Design review: a minibinder against a Flavobacterium heavy-metal-associated domain

An isoleucine at the start of a short helix, lying between two cysteines in the sequence, marked this site on the heavy-metal-associated domain-containing protein from Flavobacterium. The starting design was a 69-residue helical minibinder.

Target sequence: MSVIATLVTSCKKEVAATDAIAKTETKVIAEAKKPAKASLTVEGMTCAIGCAKTIEEDLSKMEGVQKAVVDFDSKIASIDYDAAVLSPDNLVKTVTSAADGKTYSVSSVK

Starting binder: SAERELRIFLKEADRMLRKLERKDPKLARLFRKDIERFERMYEKEGMSASRVLRFFKRDMRYLRRYLNQ

Computed backbone of the complex, before any changes:
Amino acid sequence: MSVIATLVTSCKKEVAATDAIAKTETKVIAEAKKPAKASLTVEGMTCAIGCAKTIEEDLSKMEGVQKAVVDFDSKIASIDYDAAVLSPDNLVKTVTSAADGKTYSVSSVK
Amino acid sequence: SAERELRIFLKEADRMLRKLERKDPKLARLFRKDIERFERMYEKEGMSASRVLRFFKRDMRYLRRYLNQ
């Protein structure tokens, strides 16, 4: 199997389509147009750094997230976000996709 | 062996901890608590060296990225 074709698709942004042109990198913390809050109970966190801080960082990088705090002791991720940009399902998917995609799960969303 | 690799990681973790204490004392404190937790899991709770190494490696991956910013 040739890897070259894969490189072309990954590097060529022609497709990444319409919207992708605009946003590829720098996150700027802007005021939320539709501010909302979510609390996720996260299962599978064993460490305060490699687990909780990593999830906190991954959530904080999302466009539309104003603030994310993951508390290792309570296992709760508290997220302030812009509901015009993203939904709680996006937050849940970010948490469950962290690491190898099989380490964390969300048992409660409020 | 995984046990030997764990000993090597503990030495590297100590060096990282010393660097963090100068640059971010709060993060250093969290890392020290993780190290103690991982050592307890290995020594007292019977967790395999390979599982404990995985937790150490996750911590170290985050910290290396943090320090390279």

Every structure and outcome here was a computed view of the interface, and none was a laboratory measurement.

That isoleucine, the target's Ile49, was initially surrounded by the binder's Leu27, Leu30 and Phe31 from helix 2 and Asp59, Tyr62 and Leu63 from helix 3. The target's Thr46 and Cys47 lay in the preceding loop, with Lys53 and Glu57 farther along the helix. All mutations were in the binder, and each mutant was compared with the baseline, the best design up to that point.

Mutant 1. Changing arginine 51 to tyrosine, in helix 3, was predicted to be beneficial. The arginine had made no steady contact, and the tyrosine only grazed the target's Thr46. The binder's Phe55, however, gained packing against the target's Cys47, Cys51 and Thr103, so the benefit may have come from seating that neighboring ring better. This became the baseline.

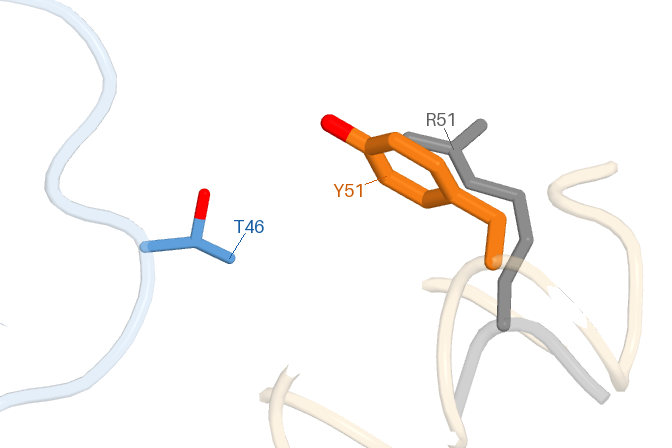
Arginine 51 to tyrosine near Thr46, with the old side chain gray, the new one orange and target residues blue. These views use one predicted model apiece and draw its polar contacts as dashes; the text goes by what most predictions agree on, which may be fewer bonds.

Mutant 2. Taken together, arginine 37 to glutamine, phenylalanine 55 to tyrosine and tyrosine 62 to phenylalanine appeared to disfavor predicted binding strongly. Gln37 lost the target's Phe72 and only brushed Thr46, while Tyr55 lost the target's Cys47 and Thr103. Phe62 kept its packing, but the binder's Arg58 lost a hydrogen bond to the target's Tyr104. No single mutation could be blamed.

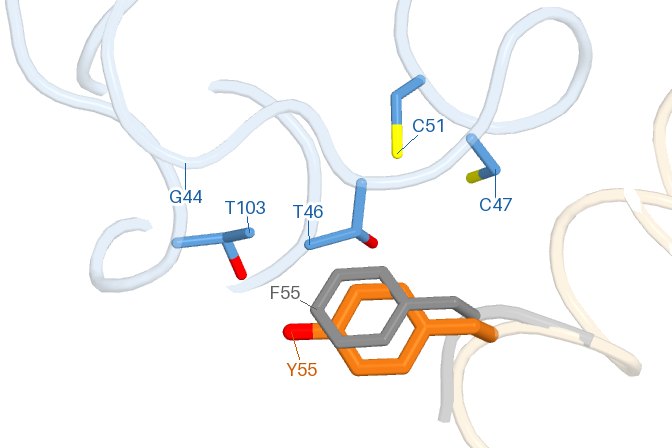
Phenylalanine 55 to tyrosine, with target Gly44, Thr46, Cys47, Cys51 and Thr103.

Mutant 3. The expected effect on affinity of phenylalanine 55 to glutamine with tyrosine 62 to asparagine was severely detrimental. No reliable complex was modelled. One ring had covered the target's cysteines and the other its Ile49 and Lys53, surfaces that smaller polar amides probably could not cover as well.

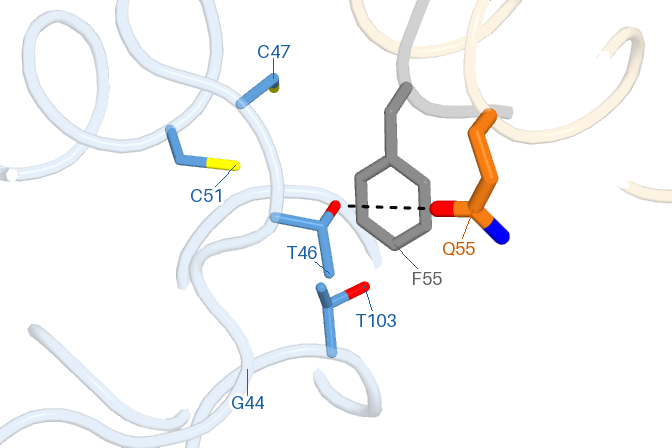
Phenylalanine 55 to glutamine, with target Gly44, Thr46, Cys47, Cys51 and Thr103.

Mutant 4. With leucine 30 to glycine, methionine 41 to valine and tyrosine 62 to alanine in place, predicted binding fell steeply. The binder's placement became uncertain. All three shortened side chains that had touched the target, at Ile49, Thr46 and Lys53, and glycine may also have loosened helix 2.

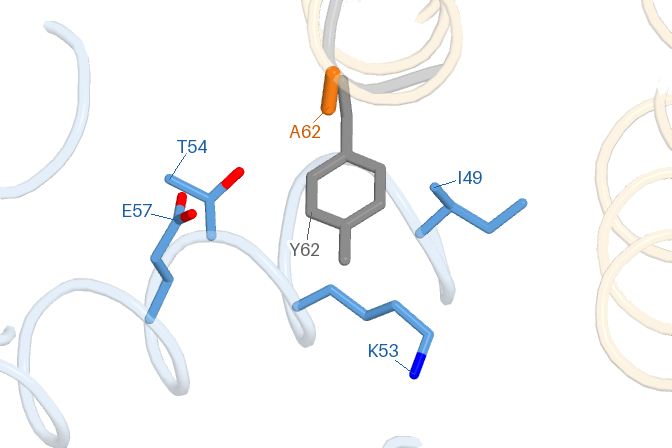
Tyrosine 62 to alanine, laid onto the earlier design's pose, with target Ile49, Lys53, Thr54 and Glu57.

Mutant 5. Substituting phenylalanine 55 to asparagine, arginine 58 to glutamate and tyrosine 62 to valine greatly reduced predicted affinity. Again no dependable pose emerged. Besides removing both rings, the mutations put a negative charge where Arg58 had formed a salt bridge with the target's Asp100, a plausible source of repulsion.

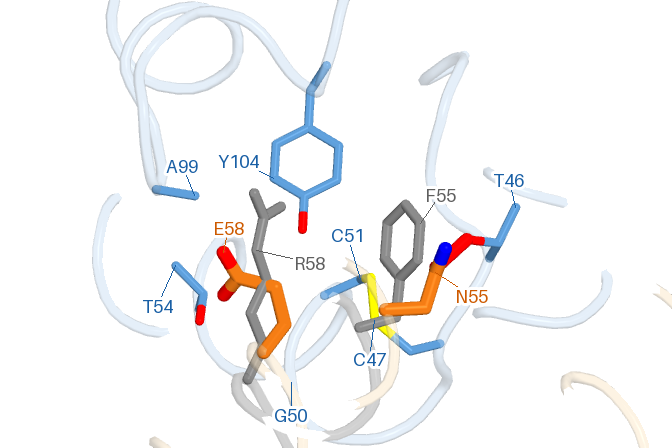
Arginine 58 to glutamate and phenylalanine 55 to asparagine, with target Thr46, Cys47, Gly50, Cys51, Ala99 and Tyr104.

Mutant 6. For lysine 33 to glutamate, arginine 58 to methionine and tyrosine 62 to tryptophan, the computed verdict was beneficial. Trp62 still packed against the target's Ile49 and Lys53 and added a hydrogen bond to Glu57. Met58 kept only the contact with target Gly50, so the arginine's salt bridge and hydrogen bonds were dispensable in this combination. Position 33 made no steady contact either way. All three entered the baseline.

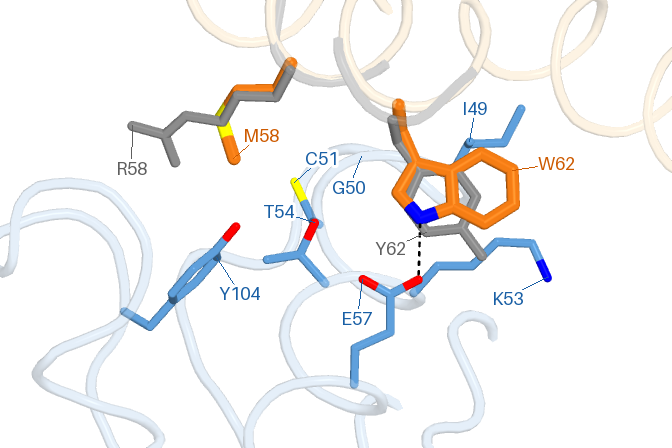
Arginine 58 to methionine and tyrosine 62 to tryptophan, with target Ile49, Gly50, Lys53, Glu57 and Tyr104.

Mutant 7. As a pair, leucine 27 to methionine and tryptophan 62 to phenylalanine appeared to disfavor binding in the prediction. Met27 reached the target's Lys53 as well as Ile49. Phe62 packed against both and against Glu57, but had no donor for the hydrogen bond to that glutamate.

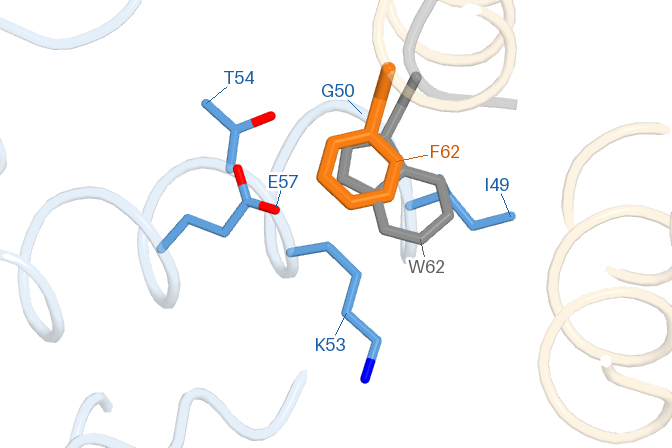
Tryptophan 62 to phenylalanine, with target Ile49, Gly50, Lys53, Thr54 and Glu57.

Mutant 8. The modelled effect on affinity of tryptophan 62 to phenylalanine alone was detrimental. Packing against the target's Ile49 and Lys53 survived, while the hydrogen bond to Glu57 disappeared. This suggested that the position preferred a ring with a donor, and that the same mutation could account for the previous decline.

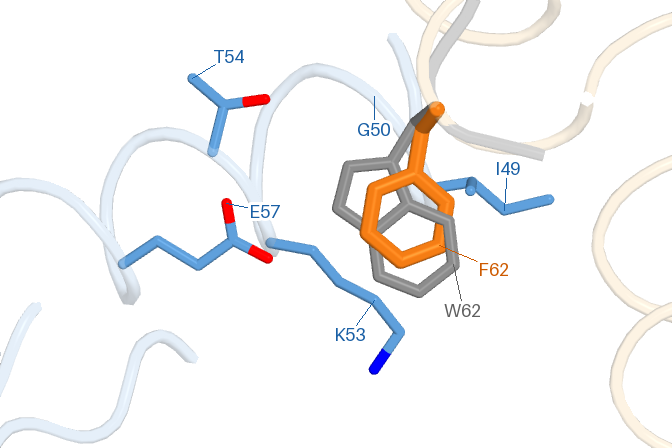
Tryptophan 62 to phenylalanine as a single mutation, beside target Ile49, Lys53 and Glu57.

Mutant 9. With aspartate 34 to glutamate, leucine 63 to tyrosine and arginine 65 to lysine in place, expected binding dropped sharply. The complex could not be placed with confidence. Asp34 had hydrogen-bonded to the backbone of the target's Ala48 and Ile49, a geometry that a longer side chain might spoil. Tyr63 may have crowded the target's Ile49, and Lys65 may have paired less well with its Glu57.

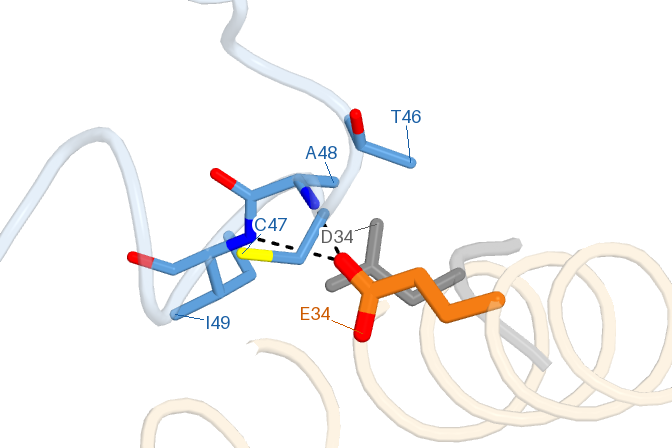
Aspartate 34 to glutamate, with target Thr46, Cys47, Ala48 and Ile49.

Mutant 10. The substitution of leucine 27 to methionine with phenylalanine 56 to leucine enhanced predicted affinity. The long, flexible Met27 again spanned the target's Ile49 and Lys53, and the binder's Trp62 gained packing against target Glu57. Position 56 had no steady target contact, though an indirect contribution remained possible. Both were carried forward.

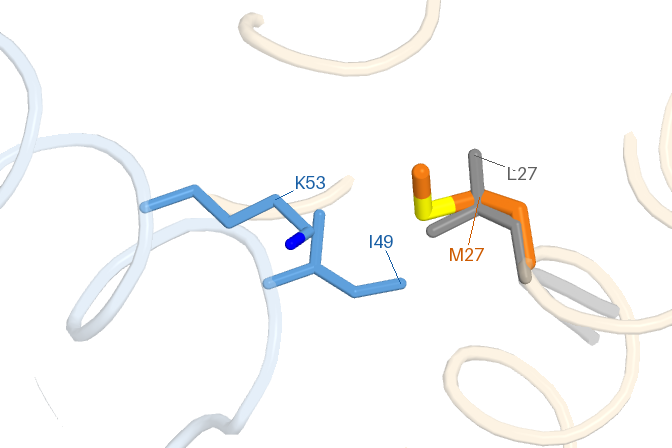
Leucine 27 to methionine, with target Ile49 and Lys53.

Mutant 11. Arginine 54 to histidine with tryptophan 62 to tyrosine was computed to be beneficial. His54 kept a hydrogen bond to the target's Thr103 but gave up packing there and a salt bridge to Asp100. Tyr62 retained the hydrogen bond to target Glu57, consistent with a preference for a donor. The binder's Arg37 gained a hydrogen bond to the backbone of target Thr46. This became the baseline, although the contacts did not clearly explain the gain.

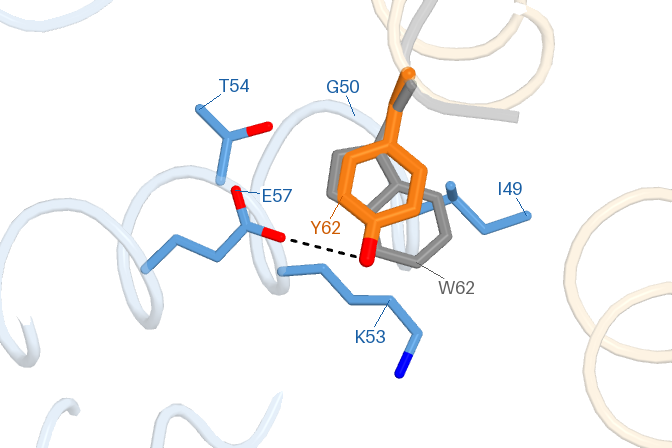
Tryptophan 62 to tyrosine, with target Ile49, Gly50, Lys53, Thr54 and Glu57.

Mutant 12. Together, arginine 37 to lysine and methionine 41 to isoleucine appeared to disfavor modelled binding heavily. Lys37 kept the backbone hydrogen bond but lost the target's Phe72, perhaps for want of arginine's flat guanidinium group. The shorter, branched Ile41 scarcely reached target Thr46. Farther away, the binder's Met27 and Tyr62 both left target Ile49, and new contacts elsewhere did not compensate.

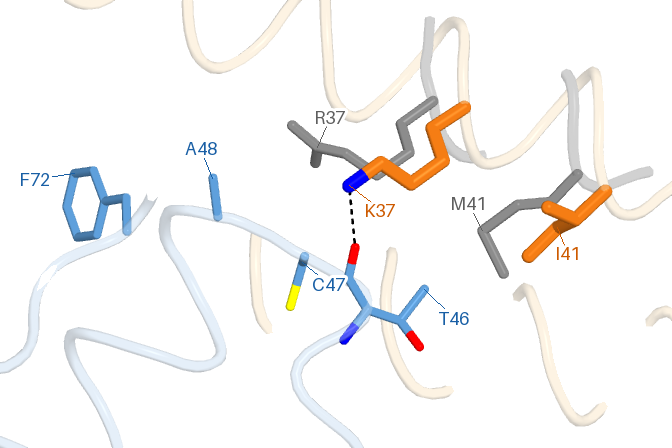
Arginine 37 to lysine and methionine 41 to isoleucine, with target Thr46, Cys47, Ala48 and Phe72.

Mutant 13. The predicted effect on affinity of methionine 27 to tyrosine with tyrosine 62 to asparagine was strongly detrimental. Both new residues touched the target's Ile49, but neither reached Lys53, and the hydrogen bond to Glu57 vanished. Asparagine could donate a hydrogen bond but was probably too short.

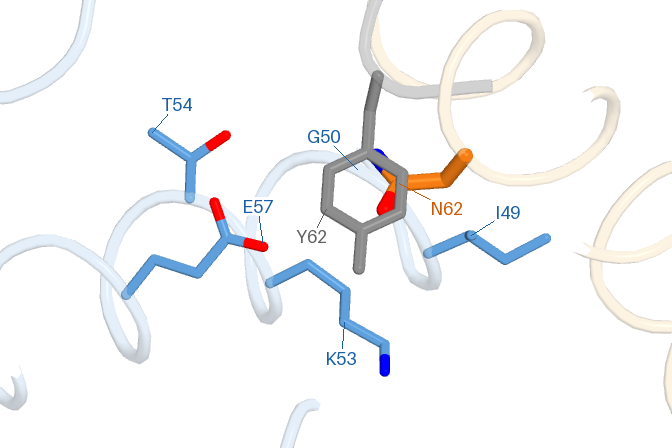
Tyrosine 62 to asparagine, with target Ile49, Gly50, Lys53, Thr54 and Glu57.

Mutant 14. With leucine 63 to serine in place, computed binding fell a long way. The small polar serine hardly met the target's Ile49. Contacts shifted elsewhere too: the binder's Asp34 lost its hydrogen bond to the Ile49 backbone while Asp59 gained one, and Arg37 left target Phe72. The leucine had apparently helped hold the whole interface in position.

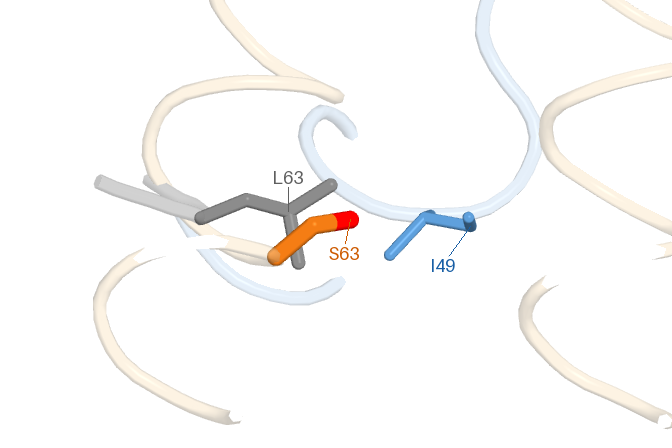
Leucine 63 to serine, with target Ile49.

Mutant 15. The aspartate 59 to leucine substitution drastically reduced expected affinity. It left no trustworthy pose. The aspartate had hydrogen-bonded to the backbone of the target's Gly50. Backbone amides at the start of a helix lack partners within it, and leucine, though similar in size, could not supply one, which likely explained the loss.

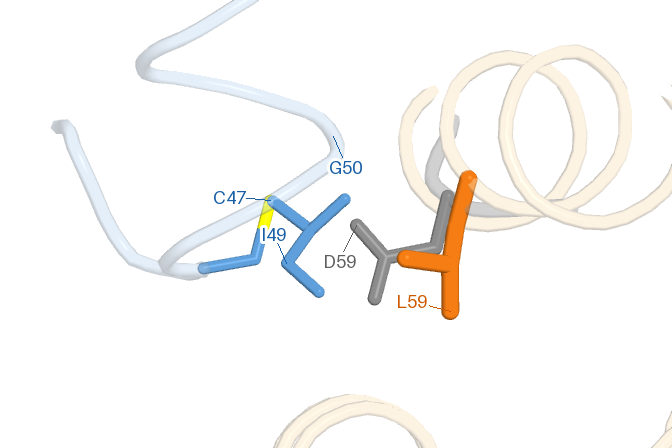
Aspartate 59 to leucine, with target Cys47, Ile49 and Gly50.

Mutant 16. For phenylalanine 38 to tyrosine, the predicted verdict was inconsequential. The ring went from packing against the target's Cys47 to skimming it and Thr46, while the binder's Met58 picked up contact with Cys47. The binder's Tyr62 lost its hydrogen bond to target Glu57, so that bond was not always decisive. The baseline kept phenylalanine.

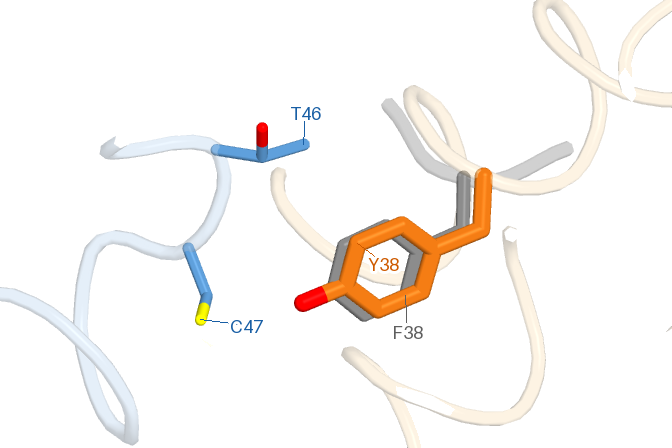
Phenylalanine 38 to tyrosine, with target Thr46 and Cys47.

Mutant 17. In combination, arginine 37 to tryptophan and arginine 65 to glutamate appeared to disfavor predicted binding severely. No credible arrangement was found. The bulky tryptophan may not have fitted between the target's Thr46 and Phe72, and Glu65 replaced the salt-bridge partner of target Glu57 with a like charge.

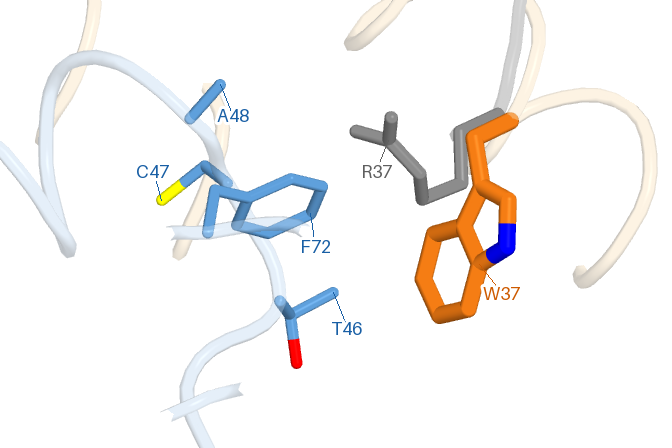
Arginine 37 to tryptophan, laid onto the earlier design's pose, with target Thr46, Cys47, Ala48 and Phe72.

The best design was mutant 11, predicted to bind far better than the start, with a confidently modelled interface. It carried Met27, Glu33, Tyr51, His54, Leu56 and Met58, and position 62 had returned to tyrosine.

Final binder: SAERELRIFLKEADRMLRKLERKDPKMARLFREDIERFERMYEKEGMSASYVLHFLKMDMRYLRRYLNQ

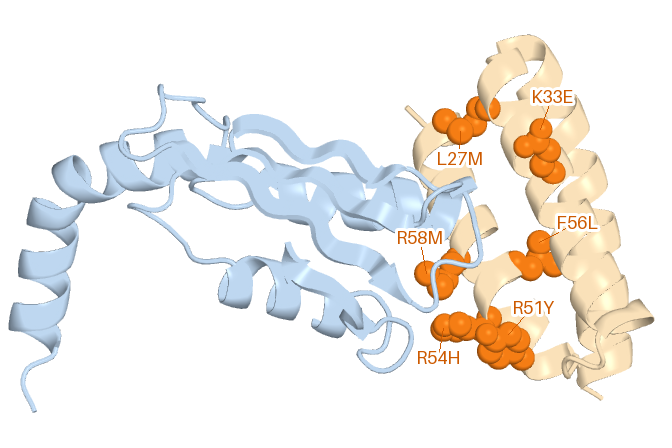
The final complex, with the target pale blue, the binder pale orange and side chains that differ from the start as orange spheres.

The predictions favored a hydrophobic enclosure around the target's Ile49, built from the binder's Met27, Leu30, Phe31, Tyr62 and Leu63, with aspartates at binder positions 34 and 59 meeting the exposed backbone of the target helix. At binder position 62 they favored tyrosine or tryptophan, able to cover the target's Lys53 and reach Glu57. The best design also set Phe55 over the target's cysteines, Met41 against its Thr46, Arg37 against its Phe72 and Arg65 opposite its Glu57, though these were only changed alongside other positions. Binder position 38 tolerated tyrosine, and salt bridges to the target's Asp100 were not required.

The clearest things to avoid were a small polar residue at binder position 63, a hydrophobic one at 59 and phenylalanine at 62. With less certainty, the predictions also argued against removing the rings at 55 and 62 or placing acidic residues opposite the target's Glu57 and Asp100.